Mutating a minibinder against a bacterial protein

The target is a bacterial large polyvalent protein-associated domain-containing protein.

Target sequence: MDEDIFGKKDNSFNYQMLSRLKQDCNYFLGNGNRSERSLWAGSVDGQIAEMKSLWEQFSEDEKPEWLTYEEILDYEKKMKQDELKEEDK

Starting binder sequence: SLFSSNSAENLLKRKMLFKMIETDIRRQTDDDSDIRRLRRIQEQGENGMSNKEVARRIKAILEKYGLLDQYVQYFEQ

Co-folded model of the target and the binder:
Amino acid sequence: MDEDIFGKKDNSFNYQMLSRLKQDCNYFLGNGNRSERSLWAGSVDGQIAEMKSLWEQFSEDEKPEWLTYEEILDYEKKMKQDELKEEDK
Amino acid sequence: SLFSSNSAENLLKRKMLFKMIETDIRRQTDDDSDIRRLRRIQEQGENGMSNKEVARRIKAILEKYGLLDQYVQYFEQ
């Protein structure tokens, strides 16, 4: 069996989705001018919940190198508005 | 391709794909008319429209917004 096409979890799509959720957060914090309209989930709370849920679905050895849970929590903190008045890092 | 079969996995991924496309359109315009068209296409796919025709209609909307290259992998890969 040279490929695990059927009956196997498709990590490629899930990595792309998680990367897109992160990119939406970056857009929200940058050129998106904190507009929830540009978030995949349509709200800050929903966006963070989807990122956590999808991230947790990966087994420990399959978690992406480019996104840690700590970074998801940092996105949550920045996106809930306190970032403009004080910077946590 | 997400449109090659109606497996449970493909149906779930299509729902996520529709929301990705809607979000990209919202970044280009405040006009929701094509977002409503996407939702109608999704509904029509659930009511008998072939996956080939659904994919064709989605690609037409993507092309209108210059998004087709970003999404080609979901149709032909």

All structures and changes in binding described here are computed predictions, not measurements.

Do glutamate in place of Asp24 and tyrosine in place of Arg26 damage the binder's interface? In its first helix, Asp24 forms a salt bridge with target Arg20, and Arg26 rests against target Arg37 despite their like charges.

Result: Yes, predicted binding suffers greatly. No reliable bound arrangement emerges, so there are no new contacts to inspect, and neither mutation can be blamed alone.

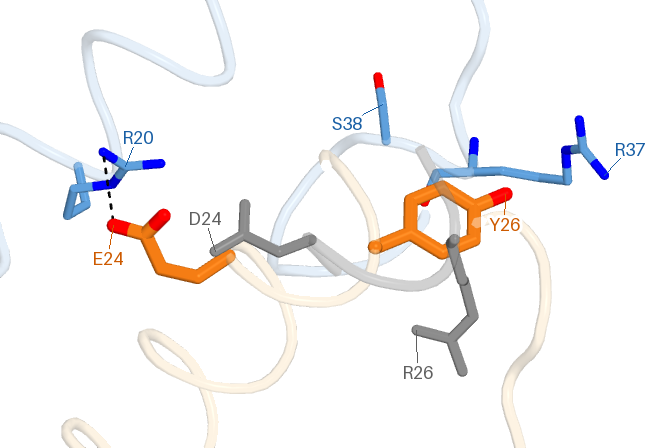
Glutamate in place of Asp24 and tyrosine in place of Arg26 near target Arg20, Arg37 and Ser38, with old side chains gray, new ones orange and target residues blue. In every panel, a dashed line is a polar contact in that particular model; the description keeps to bonds found in a majority of the models.

Do phenylalanines in place of Met20 and Arg27 strengthen the binder's hold? Met20 touches target Phe13, Met17, Arg20 and Trp40. Arg27, close to target Arg20, pairs with target Asp24, leans on target Tyr27 and hydrogen bonds to the backbone of target Ser38.

Result: No, modelled binding gets much weaker. The binder's placement is uncertain; rigid rings may fit poorly here, and one removes a salt bridge.

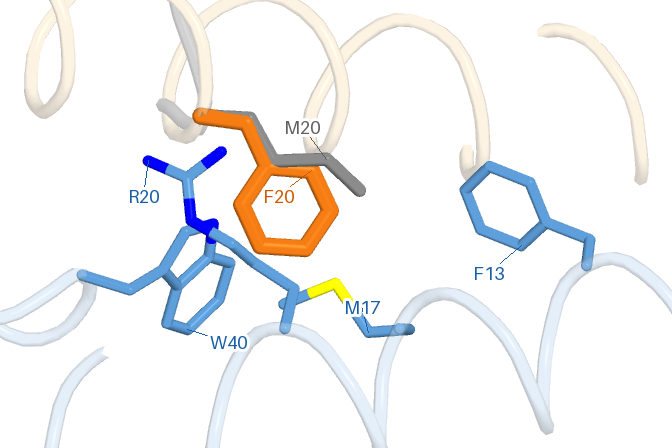
Phenylalanine in place of Met20, laid onto the earlier pose, with target Phe13, Met17, Arg20 and Trp40.

What affinity change is expected from glutamate in place of Lys19, a binder residue that lies against target Trp40?

Result: A large predicted decrease, with no dependable complex. Lysine can offer an aromatic ring both a hydrocarbon chain and a positive charge, so the shorter, negative glutamate is plausibly a poor partner.

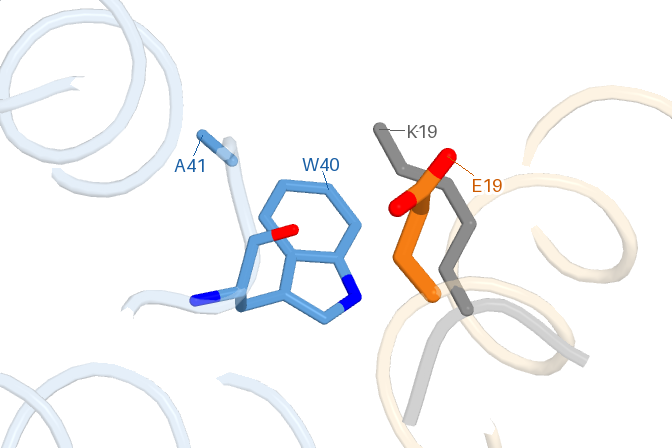
Glutamate in place of Lys19, with target Trp40 and Ala41.

Which label fits methionine in place of Lys19 with histidine in place of Arg26: beneficial, detrimental or neutral? The original binder residues touch target Trp40 and Arg37, respectively.

Result: Strongly detrimental in the prediction, and the contacts are unresolved. Both mutations remove long, positive side chains, but their effects cannot be separated.

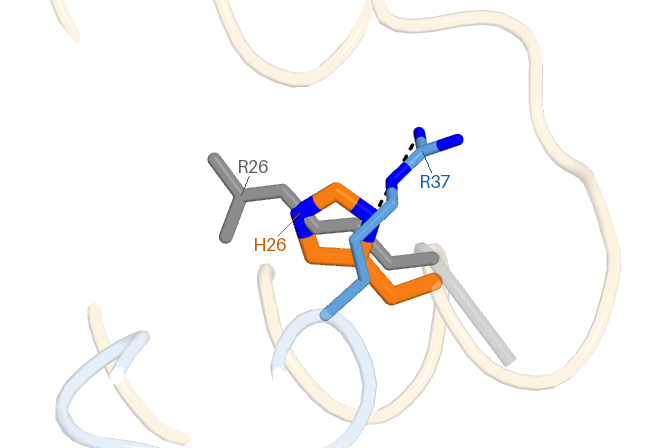
Histidine in place of Arg26, with target Arg37.

In short, what is the expected effect of isoleucine in place of Lys13? This binder lysine touches target Phe13 and forms a salt bridge with target Asp10.

Result: Essentially no effect on binding is expected, and the mutation is not kept. Isoleucine still touches target Phe13 but loses Asp10, suggesting that the salt bridge is dispensable.

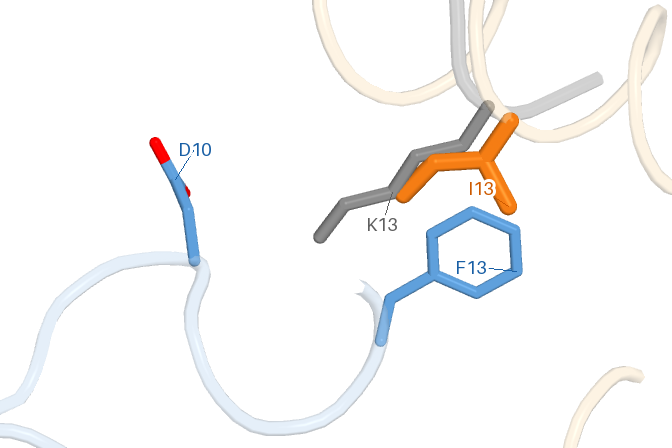
Isoleucine in place of Lys13, with target Asp10 and Phe13.

Is the binder predicted to be better with methionine in place of Arg27 and glutamine in place of Asp30? Arg27 engages target Asp24, Tyr27 and Ser38, while Asp30, in a loop, pairs with target Arg37.

Result: No, it is predicted to be far worse, with no clear placement. Losing two salt bridges at once is a likely reason.

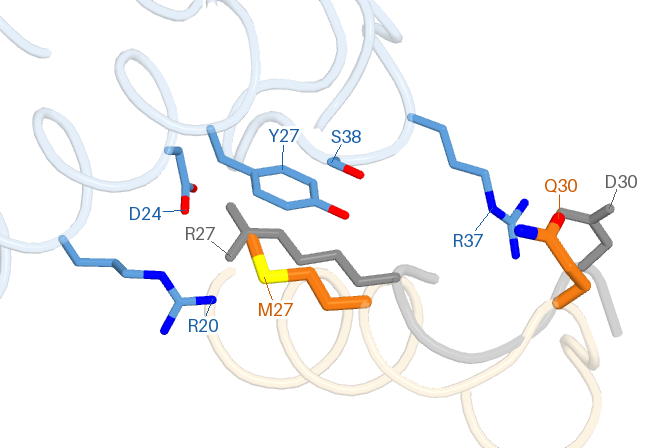
Methionine in place of Arg27 and glutamine in place of Asp30, with target Arg20, Asp24, Tyr27, Arg37 and Ser38.

Is the interface harmed by glutamate in place of Arg27 and phenylalanine in place of Tyr71? Binder Arg27 pairs with target Asp24, and Tyr71, in the binder's fourth helix, hydrogen bonds to target Arg20.

Result: Yes, computed binding suffers badly, leaving no trustworthy structure. Glutamate may repel target Asp24, and phenylalanine lacks tyrosine's hydrogen-bonding hydroxyl; either could matter.

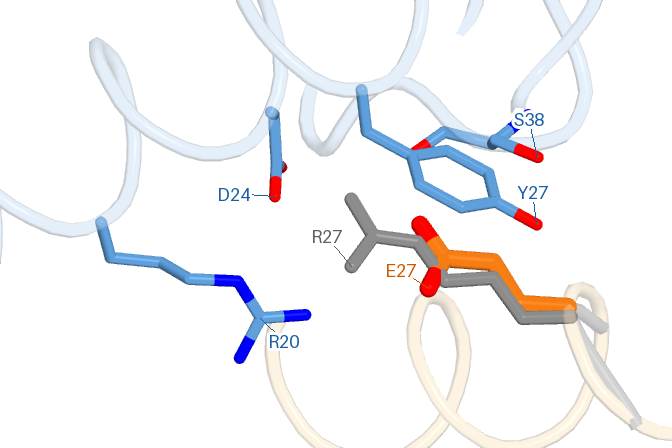
Glutamate in place of Arg27, laid onto the earlier pose, with target Arg20, Asp24, Tyr27 and Ser38.

Does the binder grip more tightly with valine in place of Met20 and asparagine in place of Asp24? Met20 sits among target Phe13, Met17, Arg20 and Trp40, and Asp24 pairs with that same arginine.

Result: No, the predicted grip is far weaker and the geometry uncertain. Valine may be too short to span the patch, while asparagine keeps aspartate's shape without its charge.

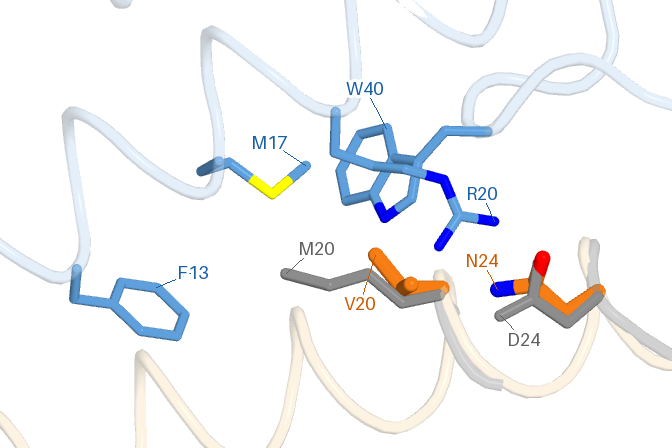
Valine in place of Met20 and asparagine in place of Asp24, laid onto the earlier pose, with target Phe13, Met17, Arg20 and Trp40.

How is affinity expected to change with histidine in place of Lys19 and glutamate in place of Asp24? These binder positions contact target Trp40 and Arg20, respectively.

Result: A steep decrease is expected, with no settled interface. Histidine has less reach than lysine, and glutamate's extra carbon could misplace its charge, though neither is tested alone.

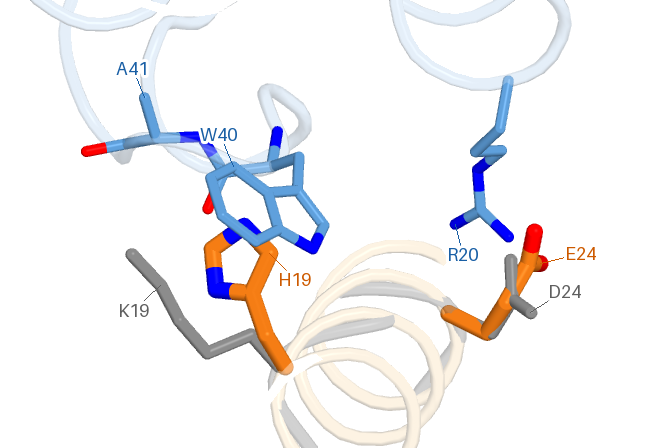
Histidine in place of Lys19 and glutamate in place of Asp24, laid onto the earlier pose, with target Arg20, Trp40 and Ala41.

Is tryptophan in place of Asp24, the binder's salt bridge partner for target Arg20, beneficial, detrimental or neutral?

Result: Predicted to be highly detrimental, and the binder cannot be placed reliably. Tryptophan can stack against arginine, but that apparently does not substitute for a small, negative side chain here.

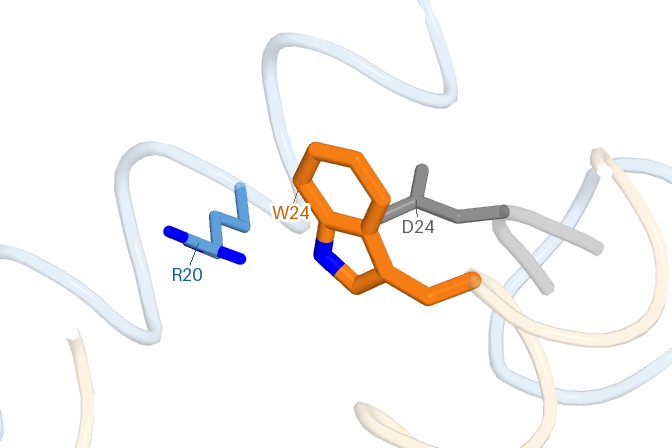
Tryptophan in place of binder Asp24, with target Arg20.

Briefly, what should we expect from phenylalanine in place of Leu2 and arginine in place of Lys13? Both binder residues touch target Phe13, Leu2 from a loop, and Lys13 also pairs with target Asp10.

Result: Binding is expected to stay about the same, and neither mutation is kept. Both new residues touch target Phe13, the Asp10 bridge disappears, and binder Arg27 now also nestles against target Ser38. This part of the interface seems tolerant.

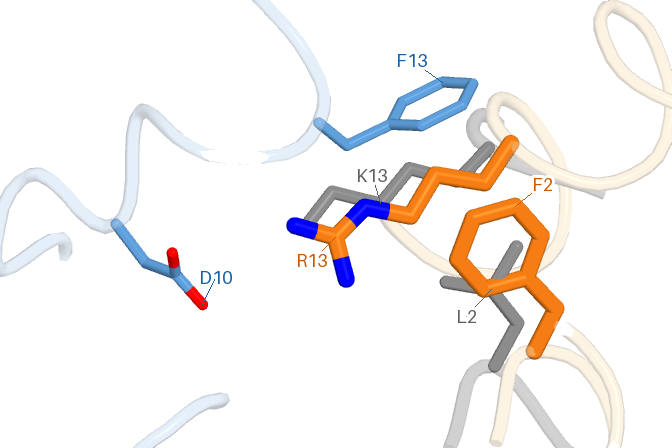
Phenylalanine in place of Leu2 and arginine in place of Lys13, with target Asp10 and Phe13.

Do tyrosine in place of Lys13 and glutamine in place of Arg26 make a better predicted binder? Lys13 contacts target Asp10 and Phe13, and Arg26 lies alongside target Arg37.

Result: No, it is predicted to be worse, with an uncertain interface. Binder position 13 accepts other residues, which casts suspicion on losing Arg26, but tyrosine's bulk could also be responsible.

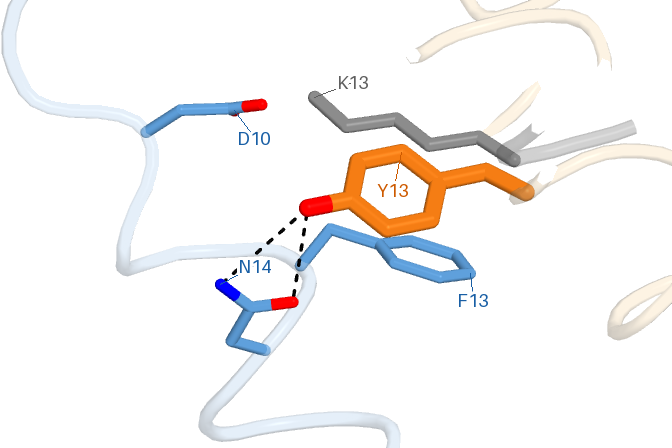
Tyrosine in place of Lys13, with target Asp10, Phe13 and Asn14.

Do arginine in place of Lys13 and glutamate in place of Asp32 damage the interface? Binder Lys13 meets target Asp10 and Phe13, while Asp32, in the binder's second helix, pairs with target Arg37.

Result: No, predicted binding benefits, and this replaces the starting binder as the best design so far. Arg13 touches target Phe13 and hydrogen bonds to the backbone of target Asp10, while Glu32 keeps the bridge to target Arg37. Since Arg13 brings no gain alongside Phe2, glutamate's longer reach may help, but no design isolates it.

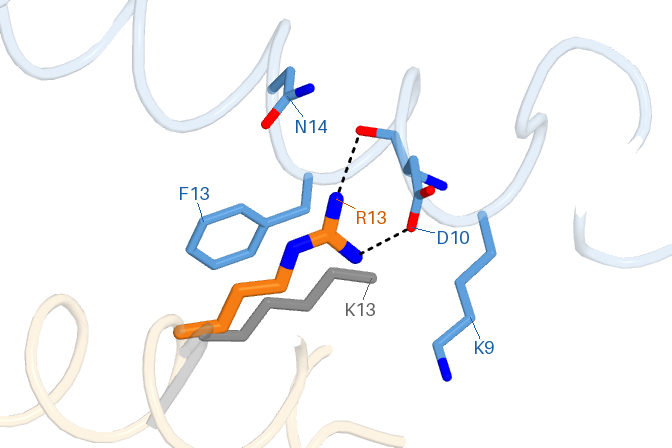
Arginine in place of Lys13, with target Lys9, Asp10, Phe13 and Asn14.

Does isoleucine in place of Asp24 strengthen this new binder's hold? The aspartate still pairs with target Arg20.

Result: No, modelled binding weakens sharply, and no convincing complex forms. As with tryptophan, the likely cost is losing a compact, well-placed partner for the arginine.

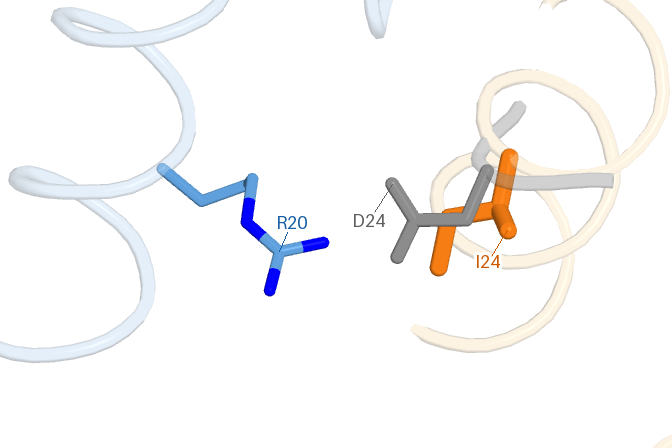
Isoleucine in place of binder Asp24, with target Arg20.

What is the expected affinity change for arginine in place of Glu9 and histidine in place of Gln73? Glu9, in the binder's first helix, sits near the likewise negative target Asp10, and Gln73, in the fourth, now only grazes target Gln16.

Result: A predicted increase, making this the best design so far. Arg9 merely brushes target Asp10, while His73 rests against target Gln16 and hydrogen bonds to it. Relief of repulsion, the closer contact, or both may explain the gain.

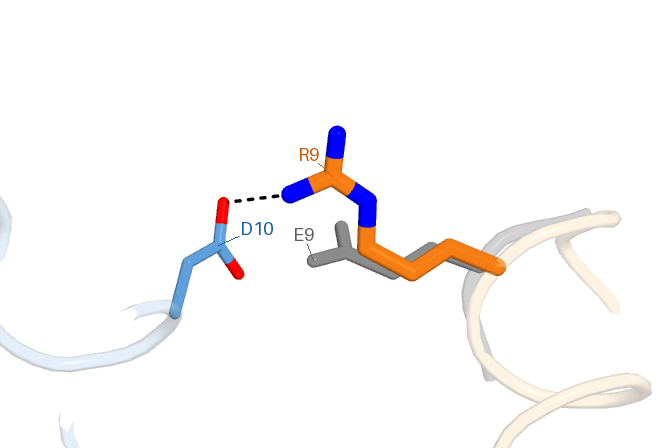
Arginine in place of Glu9, with target Asp10.

Would you label lysine in place of Met16 beneficial, detrimental or neutral? This methionine in the binder's first helix touches target Phe13, Met17 and Trp40, with a backbone hydrogen bond to the last.

Result: Predicted to be beneficial, so this becomes the best design so far. Lys16 keeps those contacts and adds a salt bridge with target Glu50. Its hydrocarbon chain apparently does methionine's job while its charged tip reaches a new partner.

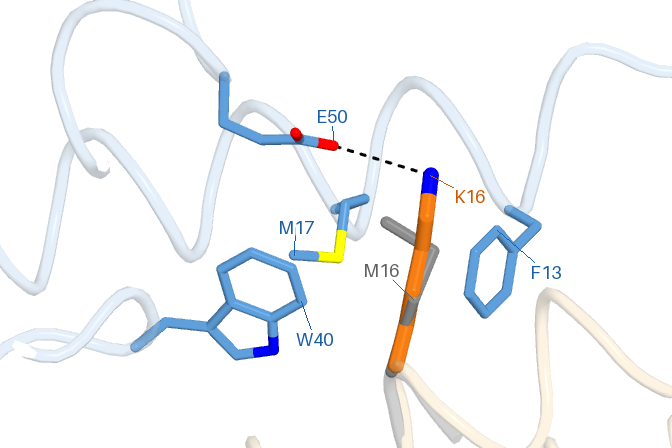
Lysine in place of Met16, with target Phe13, Met17, Trp40 and Glu50.

Is a design with tyrosine in place of Arg13 and lysine in place of Met20 predicted to bind better? Binder Arg13 now touches only target Phe13, and Met20 contacts target Phe13, Met17, Arg20 and Trp40.

Result: No, it is predicted to be far worse, with no reliable fit. Lysine here may bury a positive charge beside target Arg20, although tyrosine at binder position 13 also appears in an earlier losing design.

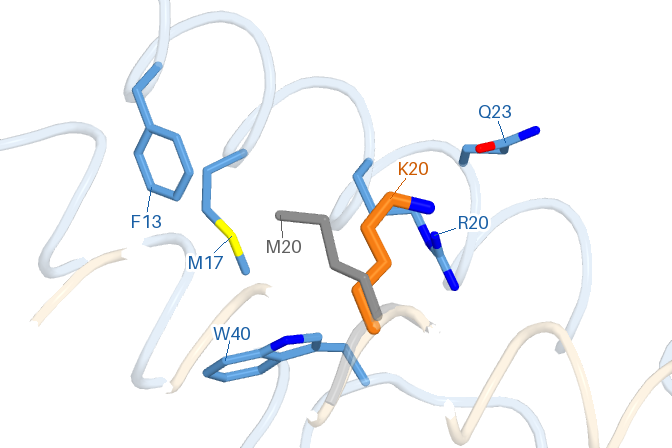
Lysine in place of Met20, laid onto the earlier pose, with target Phe13, Met17, Arg20, Gln23 and Trp40.

The best design overall carries Arg9, Arg13, Lys16, Glu32 and His73. Its interface is confidently modelled, and it is predicted to bind far better than the starting binder.

Final binder sequence: SLFSSNSARNLLRRKKLFKMIETDIRRQTDDESDIRRLRRIQEQGENGMSNKEVARRIKAILEKYGLLDQYVHYFEQ

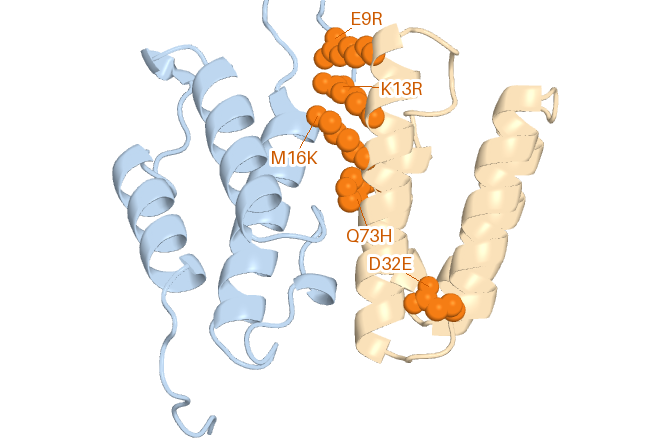
The whole final complex, with the target pale blue, the binder pale orange and side chains that differ from the start as orange spheres.

What, then, does this target want? The predictions favor long, flexible side chains along the binder's first helix, covering target Phe13, Met17 and Trp40: methionine at position 20, lysine at 19, and lysine at 16, where it also reaches target Glu50. That last mutation is the only gain traced to a single change.

Around this patch, the predictions favor matched charges and hydrogen bonds. Binder Asp24 and Tyr71 engage target Arg20, binder Arg27 pairs with target Asp24, and binder Asp30 and Glu32 pair with target Arg37. Binder His73 and Tyr74 hydrogen bond to target Gln16. Binder position 13 is more forgiving, accepting lysine, isoleucine or arginine against target Phe13.

The predictions argue most directly against a hydrophobic residue at binder position 24 or glutamate at 19, and more tentatively against a negative charge at 9. Every design that replaces binder Met20, Arg26 or Arg27 also fares worse, always alongside another mutation, so keeping them is prudent even though their separate contributions remain unknown.